# Reading a nanobody interface on ribosomal protein uL22

The surface this binder covers is mostly helical, with hydrophobic side chains scattered among polar and charged ones. It belongs to large ribosomal subunit protein uL22 from Candidatus Magasanikbacteria, and the binder is a nanobody (VHH) of 123 residues. Every structure and binding effect here is computed, a plausible estimate rather than a measurement.

Target sequence: MKTAARLKTVRMSVRKVRLVADMVRGMNALEAVTRLQFLRRDAAEPIAKLIQSAVANAEHNHKAEPEKLWISSISADNAGFLKRFRPRAMGRAAEIHKHMAHINLELTDEPKTAKK

Starting binder: QVQLQESGGGLVQAGGSLRLSCTTSGLIFSVYNNSWFRQAPGEEREFVGAIGGIDDSTDYADSVKGRFTISRDNAKNTFYLQMNSLKTEDTAVYYCAAGLRENARSVEEYRYWGQGTQVTVSS

In silico complex, binder last:
Amino acid sequence: MKTAARLKTVRMSVRKVRLVADMVRGMNALEAVTRLQFLRRDAAEPIAKLIQSAVANAEHNHKAEPEKLWISSISADNAGFLKRFRPRAMGRAAEIHKHMAHINLELTDEPKTAKK
Amino acid sequence: QVQLQESGGGLVQAGGSLRLSCTTSGLIFSVYNNSWFRQAPGEEREFVGAIGGIDDSTDYADSVKGRFTISRDNAKNTFYLQMNSLKTEDTAVYYCAAGLRENARSVEEYRYWGQGTQVTVSS
């Protein structure tokens, strides 16, 4: 069984999200959530919540065993940016871009070695 | 196997305080959300409150807001319900529940349940 989840428009850059996503790819899902709780990165909490929600959905919708689920895919896409302005000297304002990301997740309970 | 065991129930005077504990085993404790429900005789189970496993966010029924506090101790694998300013209408069997859905208010969202502990508030 495979199940997908997506978190749209997280207010952080794709680079920051990908750093954390790379750390949990291929992990048991609940173990990943536990590890993310100790990680001092801004992306840890939204990714942990996304994984937890996906496990809950798999359990509810597919009767999956939460303990058997693992992260078969996790990725981040560019979601654009928000314009912000900071005051500067001489009454000017500098435009800054606050980048955003989408996070894609896939969980499965298929054994990693089931394909020989 | 997953087990939830409530304790700390009993008889208490109105205006008093009581702390319920829910000790868990067989769960990855830090990732599970807790909820407390209560059931008076002849009534349906009523949501009391919930705490999220990841971010410790809390949600309370209006009838207990400001009087009850949910907390947890990851080192002891234990959820707590602190009940203050107790009223006779708080008399019920209190149930500890655990699940992976954050801050859900319905019974169906929680996979694991304790056997319940009686709380009786006398006037």
């Amino acid at each position: 069984m495979k199940t997908a989840a997506r978190l749209k428009t997280v207010r952080m850059s794709v680079r920051k999200v990908r750093l954390v996503a790379d750390m949990v790819r291929g992990m048991n899902a609940l173990e990943a959530v536990t590890r993310l709780q100790f990680l001092r990165r801004d992306a840890a909490e939204p990714i942990a919540k996304l994984i937890q929600s996906a496990v809950a959905n798999a359990e509810h919708n597919h009767k999956a065993e939460p303990e058997k689920l693992w992260i078969s895919s996790i990725s981040a896409d560019n979601a654009g940016f928000l314009k912000r302005f900071r005051p500067r000297a001489m009454g000017r304002a500098a435009e800054i871009h606050k980048h955003m990301a989408h996070i894609n997740l896939e969980l499965t309970d298929e054994p990693k070695t089931a394909k020989k | 196997q997953v087990q939830l065991q409530e304790s700390g129930g009993g008889l208490v005077q109105a205006g008093g305080s009581l702390r319920l504990s829910c000790t868990t085993s067989g769960l990855i404790f830090s990732v599970y959300n807790n909820s407390w429900f209560r059931q008076a005789p002849g009534e349906e189970r009523e949501f009391v409150g919930a705490i999220g496993g990841i971010d410790d966010s809390t949600d309370y029924a209006d009838s207990v807001k400001g009087r009850f506090t949910i907390s947890r101790d990851n080192a002891k694998n234990t959820f707590y319900l602190q009940m203050n300013s107790l009223k006779t209408e708080d008399t019920a069997v209190y149930y500890c529940a655990a699940g992976l859905r954050e801050n859900a208010r319905s019974v169906e969202e929680y996979r694991y349940w304790g056997q319940g502990t009686q709380v009786t508030v006398s006037s």

Numbering runs sequentially along each chain, with no antibody scheme. At the start, the binder's CDR1 loop lies against the target's Leu30, Val33, Thr34 and Gln37. CDR2 sits around the target's Lys49, and CDR3 reaches the stretch from Val55 to Pro66. Each round makes one edit to the best design so far.

## Round 1: I28L

Would you expect I28L, in CDR1, to loosen the binder's hold?

Result: No, the predicted hold is about unchanged. Leucine rests on the target's Leu30 as isoleucine does, though the binder's Leu100 loses contact with the target's Val55. These similar hydrophobic side chains seem interchangeable here, and the starting design stays.

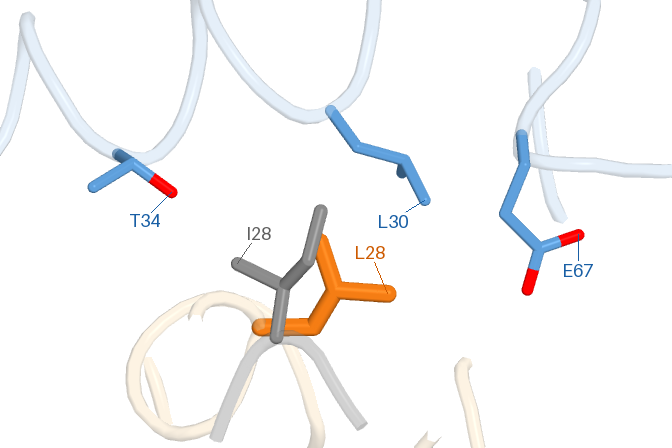
I28L is shown with the old side chain in gray, the new in orange, and target Leu30, Thr34 and Glu67 in blue. Throughout, dashed lines are the polar contacts of just the one model drawn; the description keeps to bonds found in a majority of the models.

## Round 2: L100V

Is L100V, in CDR3, tolerated without loss of affinity?

Result: No, predicted affinity falls sharply. Valine keeps leucine's target partners, Val55, Ala56 and Pro66. CDR1 gains packing on the target's Leu30 and Glu31, but binder residues 30 and 31 lose their hydrogen bonds to Gln37 and Gln52. The shorter side chain may shift how the whole binder sits.

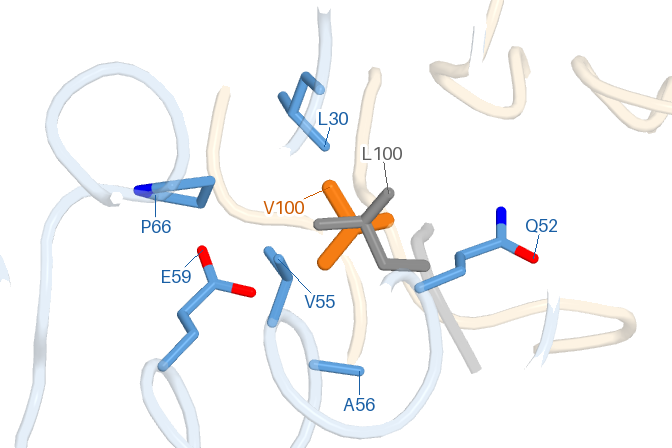
L100V is shown with target Val55, Ala56 and Pro66.

## Round 3: L100N

Will the target be bound less tightly after L100N?

Result: Yes, far less tightly in the prediction, which finds no reliable binding arrangement. Asparagine is close to leucine in size, but its polar amide probably suits the target's hydrophobic Val55, Ala56 and Pro66 poorly.

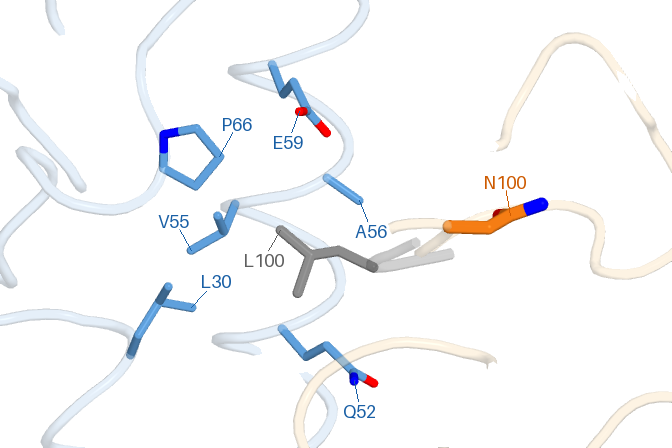
L100N, laid onto the earlier design's pose, appears with target Val55, Ala56 and Pro66.

## Round 4: D55E

True or false: D55E, in CDR2, weakens binding compared with the best design so far.

Result: True; predicted binding is much weaker, and the binder's placement becomes uncertain. Its Asp55 forms a salt bridge with the target's Lys49 while lying near the like-charged Glu45. Glutamate keeps the charge but adds a carbon, so reach may matter between these opposite charges.

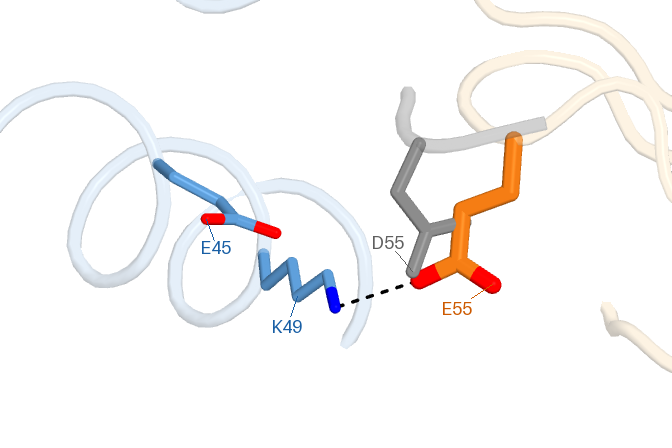
D55E is shown beside target Glu45 and Lys49.

## Round 5: S30V

Does S30V, in CDR1, leave the target bound more firmly?

Result: No, about as firmly, the prediction says. The binder's Ser30 hydrogen-bonds to the target's Gln37 through both side chain and backbone. Valine keeps the backbone bond and replaces the other with packing on Thr34 and Gln37, apparently an even trade. Serine stays.

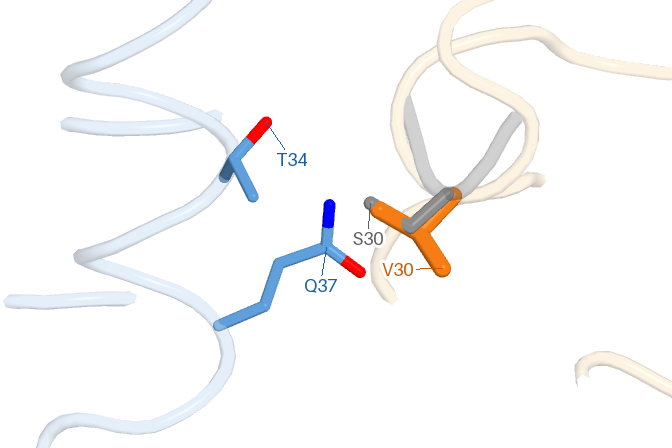
S30V is shown with target Thr34 and Gln37.

## Round 6: S30H

Imagine a binder that differs from the best design so far only by S30H. How would its affinity compare?

Result: Predicted affinity is comparable. Histidine leans on the target's Thr34 and, like valine, keeps only the backbone bond to Gln37. Serine is retained, though its hydroxyl seems dispensable at this stage.

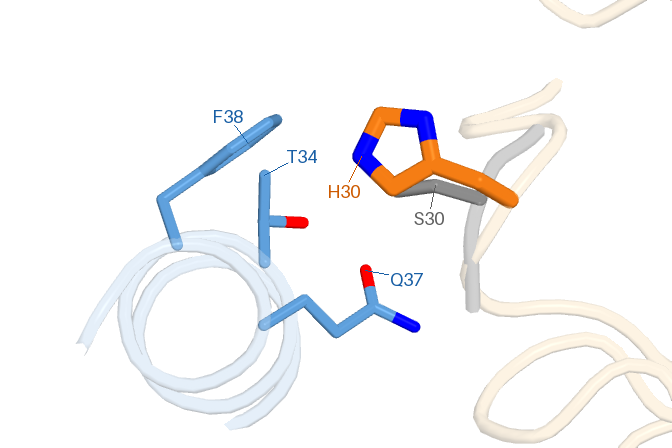
S30H appears with target Thr34, Gln37 and Phe38.

## Round 7: V31W

Would you expect V31W, in CDR1, to loosen the hold?

Result: Yes, the predicted hold loosens greatly, leaving no dependable pose. The binder's Val31 nestles against the target's Val33 and Thr34, with its backbone hydrogen-bonded to Gln52. Tryptophan's double ring probably cannot fit so close to the helices.

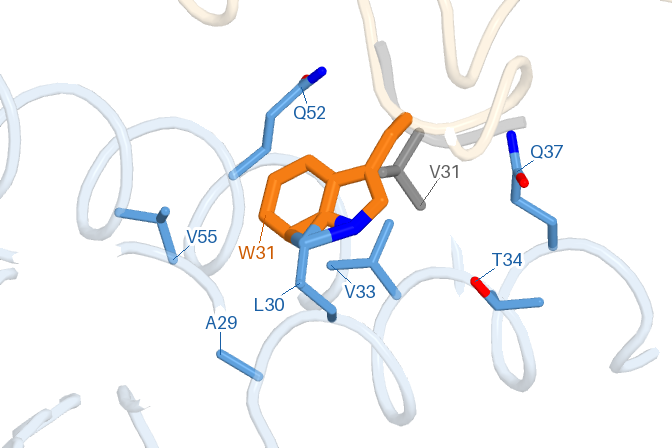
V31W is shown with target Leu30, Val33, Thr34 and Gln52.

## Round 8: D55A

Can the binder take D55A without losing affinity?

Result: No, the predicted loss is large, and no convincing complex emerges. Alanine removes the repulsion from the target's Glu45, but also the carboxylate that pairs with Lys49. That pairing seems worth more than the relief.

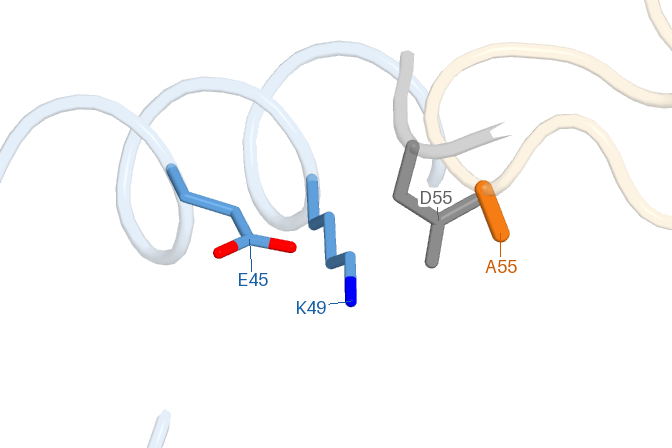
D55A appears with target Glu45 and Lys49.

## Round 9: Y32T

Will the target be bound less tightly after Y32T, in CDR1?

Result: Yes, predicted binding is far weaker, with no settled pose. The binder's Tyr32 only grazes the target's Leu30, Pro66 and Glu67, so its contacts do not explain the drop. Its ring may support the shape of the binder's loops.

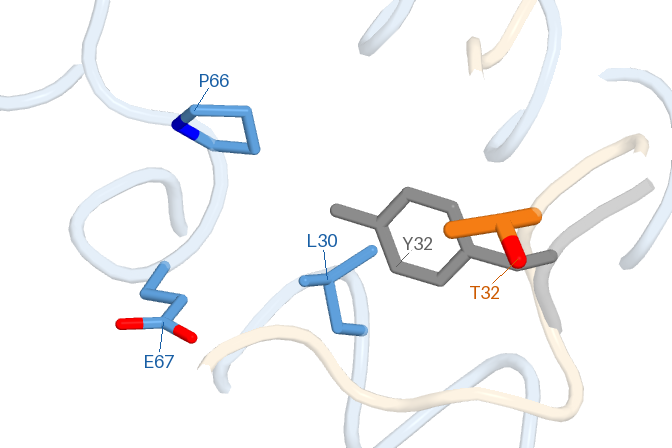
Y32T is shown with target Leu30, Pro66 and Glu67.

## Round 10: V31Y

True or false: the V31Y variant binds less tightly than the best design so far.

Result: True, by a wide predicted margin, and the binder cannot be placed with confidence. Like tryptophan, tyrosine likely overfills the space valine occupies against the target's Val33 and Thr34.

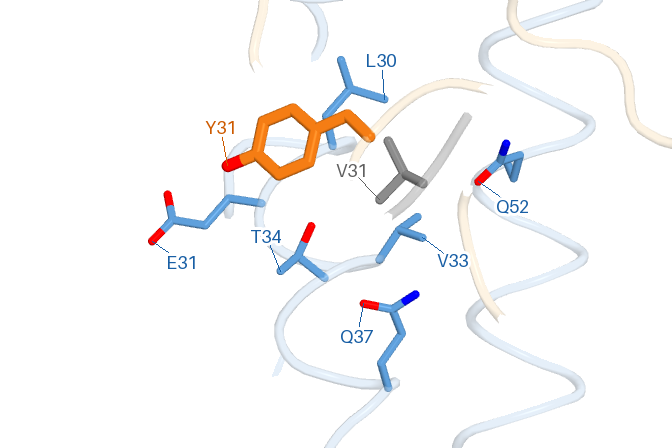
V31Y appears with target Val33, Thr34 and Gln52.

## Round 11: Y32I

What do you think: does Y32I leave the target bound more firmly?

Result: No, much less firmly in the prediction, again without a trustworthy pose. Hydrophobic isoleucine replaces the binder's Tyr32 no better than polar threonine does. Both lack the ring and branch close to the backbone, and either feature could matter.

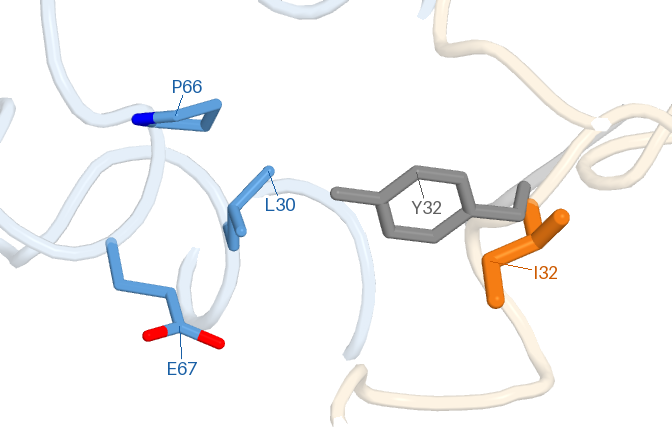
Y32I is shown with target Leu30, Pro66 and Glu67.

## Round 12: G53T

Picture the best design so far with G53T in CDR2. How would its affinity compare?

Result: Predicted affinity is higher, and G53T is carried forward. Glycine just brushes the target's Gln37, and threonine lightly touches Gln37 and Gln52. More changes in CDR1: the binder's Leu27 and Val31 now pack on the target's Leu30 in place of Ile28, and Ser30 moves its side-chain hydrogen bond from Gln37 to Thr34. The benefit may be indirect, from stiffening CDR2 and reseating its neighbor.

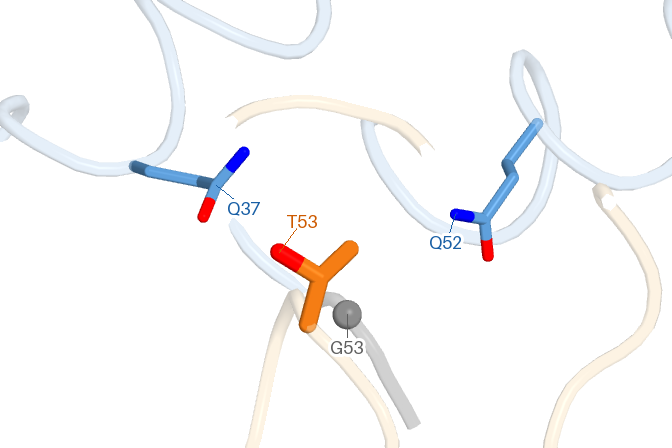
G53T is shown with target Gln37 and Gln52.

## Round 13: D55Y

Would you expect D55Y to loosen the hold of this updated binder?

Result: Yes, the predicted hold is much looser. Tyrosine lies against the target's Glu45 and Lys49 and hydrogen-bonds to the Glu45 backbone, but this apparently cannot replace aspartate's salt bridge. The binder's Leu27 and Leu100 also lose contact with the target's Leu30 and Val55, respectively.

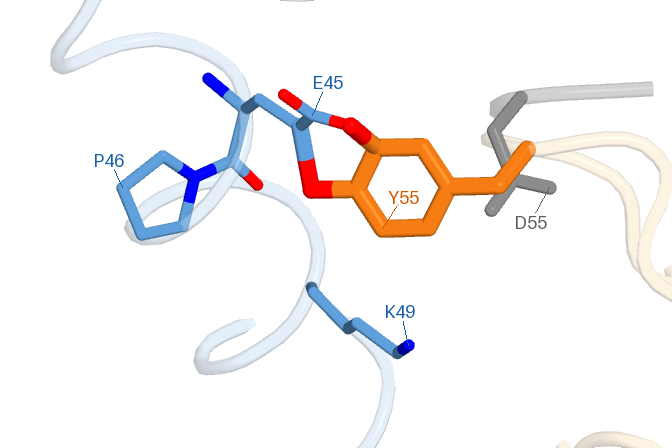
D55Y appears with target Glu45, Pro46 and Lys49.

## Round 14: V31I

Is V31I tolerated without loss of affinity?

Result: No, predicted affinity drops, though less drastically than with the aromatic edits here. Isoleucine keeps valine's contacts with the target's Leu30 and Gln52 and adds Val33. However, the binder's Leu27 leaves Leu30, and its Ser30 loses the bond to Thr34. Even one extra carbon may push CDR1 out of place.

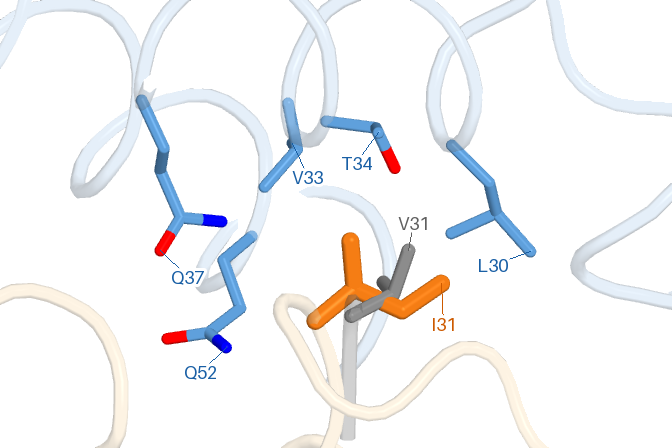
V31I is shown with target Leu30, Val33, Thr34 and Gln52.

## Round 15: L100P

Will the target be bound less tightly after L100P?

Result: Yes, far less tightly by prediction, with no credible docking. Proline constrains the CDR3 backbone and lacks leucine's reach toward the target's Val55, Ala56 and Pro66. Taken with valine and asparagine, it suggests that this position needs both length and hydrophobicity.

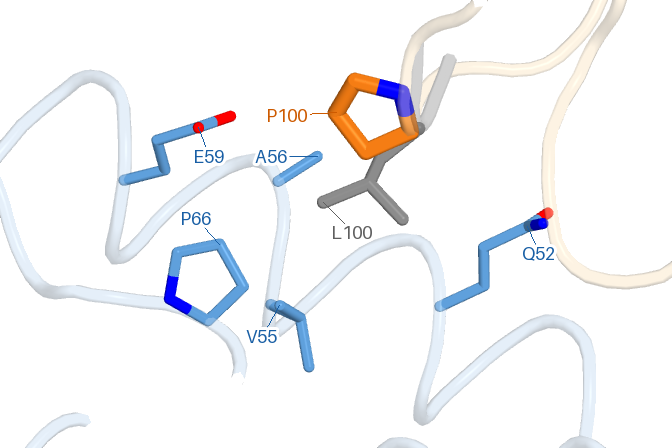
L100P, overlaid on the earlier design's pose, appears with target Val55, Ala56 and Pro66.

## Round 16: V31A

True or false: the V31A variant binds less tightly than the best design so far.

Result: False; it is predicted to bind more tightly, and V31A joins G53T. Alanine keeps the contact with the target's Leu30 and the backbone bond to Gln52, and also touches Val33. The binder's Ile28 and Tyr32 take over from Leu27 on Leu30, and Tyr32 gains a hydrogen bond to the target's Glu67. A smaller side chain plausibly lets CDR1 settle closer, consistent with the cost of every larger one tried.

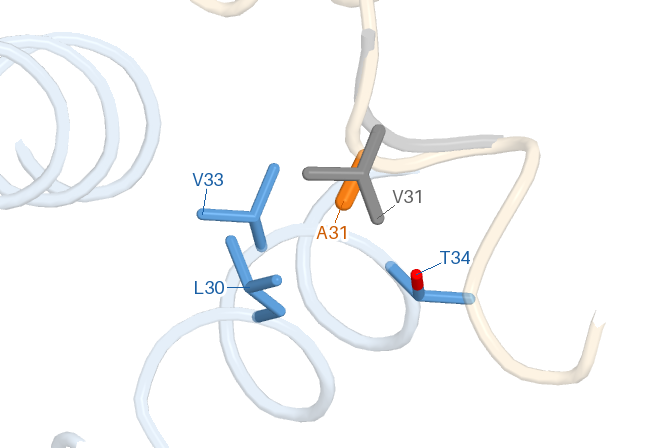
V31A is shown with target Leu30, Val33 and Thr34.

## Round 17: I54L

Does I54L, in CDR2, leave the target held more firmly?

Result: No, the predicted grip is far weaker. Both isomers pack on the target's Ala48, Lys49 and Gln52, but leucine trades hydrophobic Val33 for polar Gln37. The binder's Glu102 also loses its salt bridge to Lys49. Here the position of the branch seems to matter.

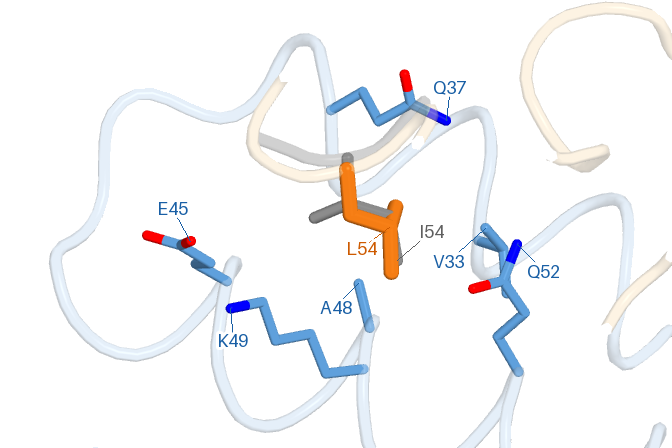
I54L appears with target Val33, Gln37, Ala48, Lys49 and Gln52.

## Round 18: D55R

Suppose the only change to the best design so far is D55R. How would affinity compare?

Result: Predicted affinity is much lower. Arginine reverses aspartate's relationships, forming a salt bridge with the target's Glu45 while facing the like-charged Lys49. The binder's Thr53 gains a hydrogen bond to Gln37, but its Asn33 loses one to Gln52 and its Ile54 leaves Val33. As with the other replacements, a short acid paired with Lys49 appears to fit better.

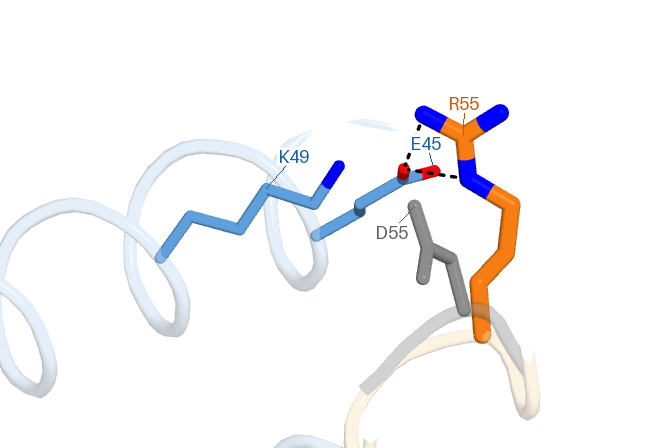
D55R is shown between target Glu45 and Lys49.

## Round 19: I28F

Would you expect I28F to loosen the binder's hold?

Result: No, it tightens the predicted hold, and the edit is kept. Where isoleucine packs only on the target's Leu30, phenylalanine also covers Asn28, Glu31 and Glu67. The binder's Thr53 gains a hydrogen bond to Gln37 too. The broad ring probably reaches surface that neither isoleucine nor leucine can.

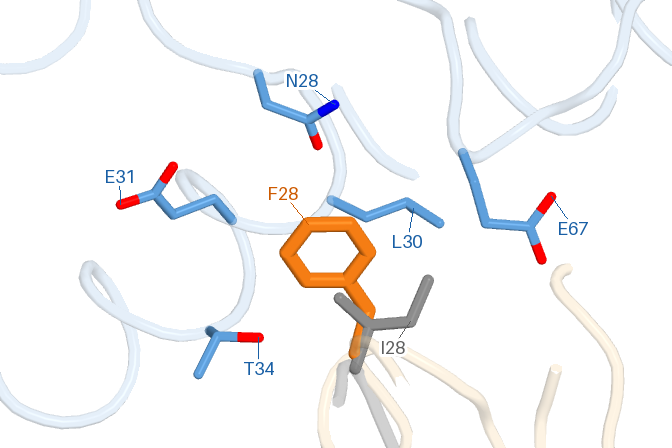
I28F is shown with target Asn28, Leu30, Glu31 and Glu67.

## What this target wants from a binder

The best design overall combines G53T, V31A and I28F. It is predicted to bind far better than the starting nanobody, with a confidently modelled interface.

Final binder: QVQLQESGGGLVQAGGSLRLSCTTSGLFFSAYNNSWFRQAPGEEREFVGAIGTIDDSTDYADSVKGRFTISRDNAKNTFYLQMNSLKTEDTAVYYCAAGLRENARSVEEYRYWGQGTQVTVSS

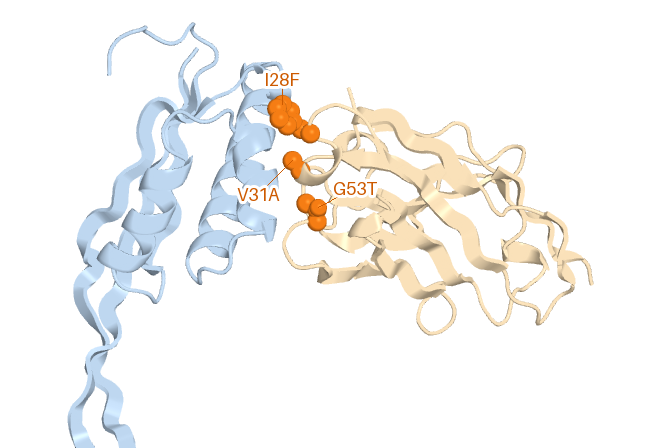
The whole final complex shows the target in pale blue, the binder in pale orange, and side chains that differ from the start as orange spheres.

In CDR1, the predictions favor a broad aromatic at position 28, a very small residue at 31 and tyrosine at 32, all gathered around the target's Leu30. Position 30 appears more permissive, since serine, valine and histidine all keep the backbone bond to the target's Gln37.

In CDR2, they favor threonine over glycine at 53, isoleucine at 54 against the target's Val33 and Ala48, and aspartate at 55 paired with its Lys49. In CDR3, they favor leucine at 100 on the target's Val55, Ala56 and Pro66.

The final model also has salt bridges from the binder's Glu102 and Arg111 to the target's Lys49 and Glu59, and hydrogen bonds from the binder's Asn33, Arg101 and Tyr112 to Gln52, Asn57 and Glu67, respectively. No round edits those positions, so their needs are untested.

The predictions argue against bulk at 31, threonine or isoleucine at 32, and shorter or polar residues at 100. They also disfavor the mild-looking swaps I54L and D55E, along with neutral or positive residues at 55.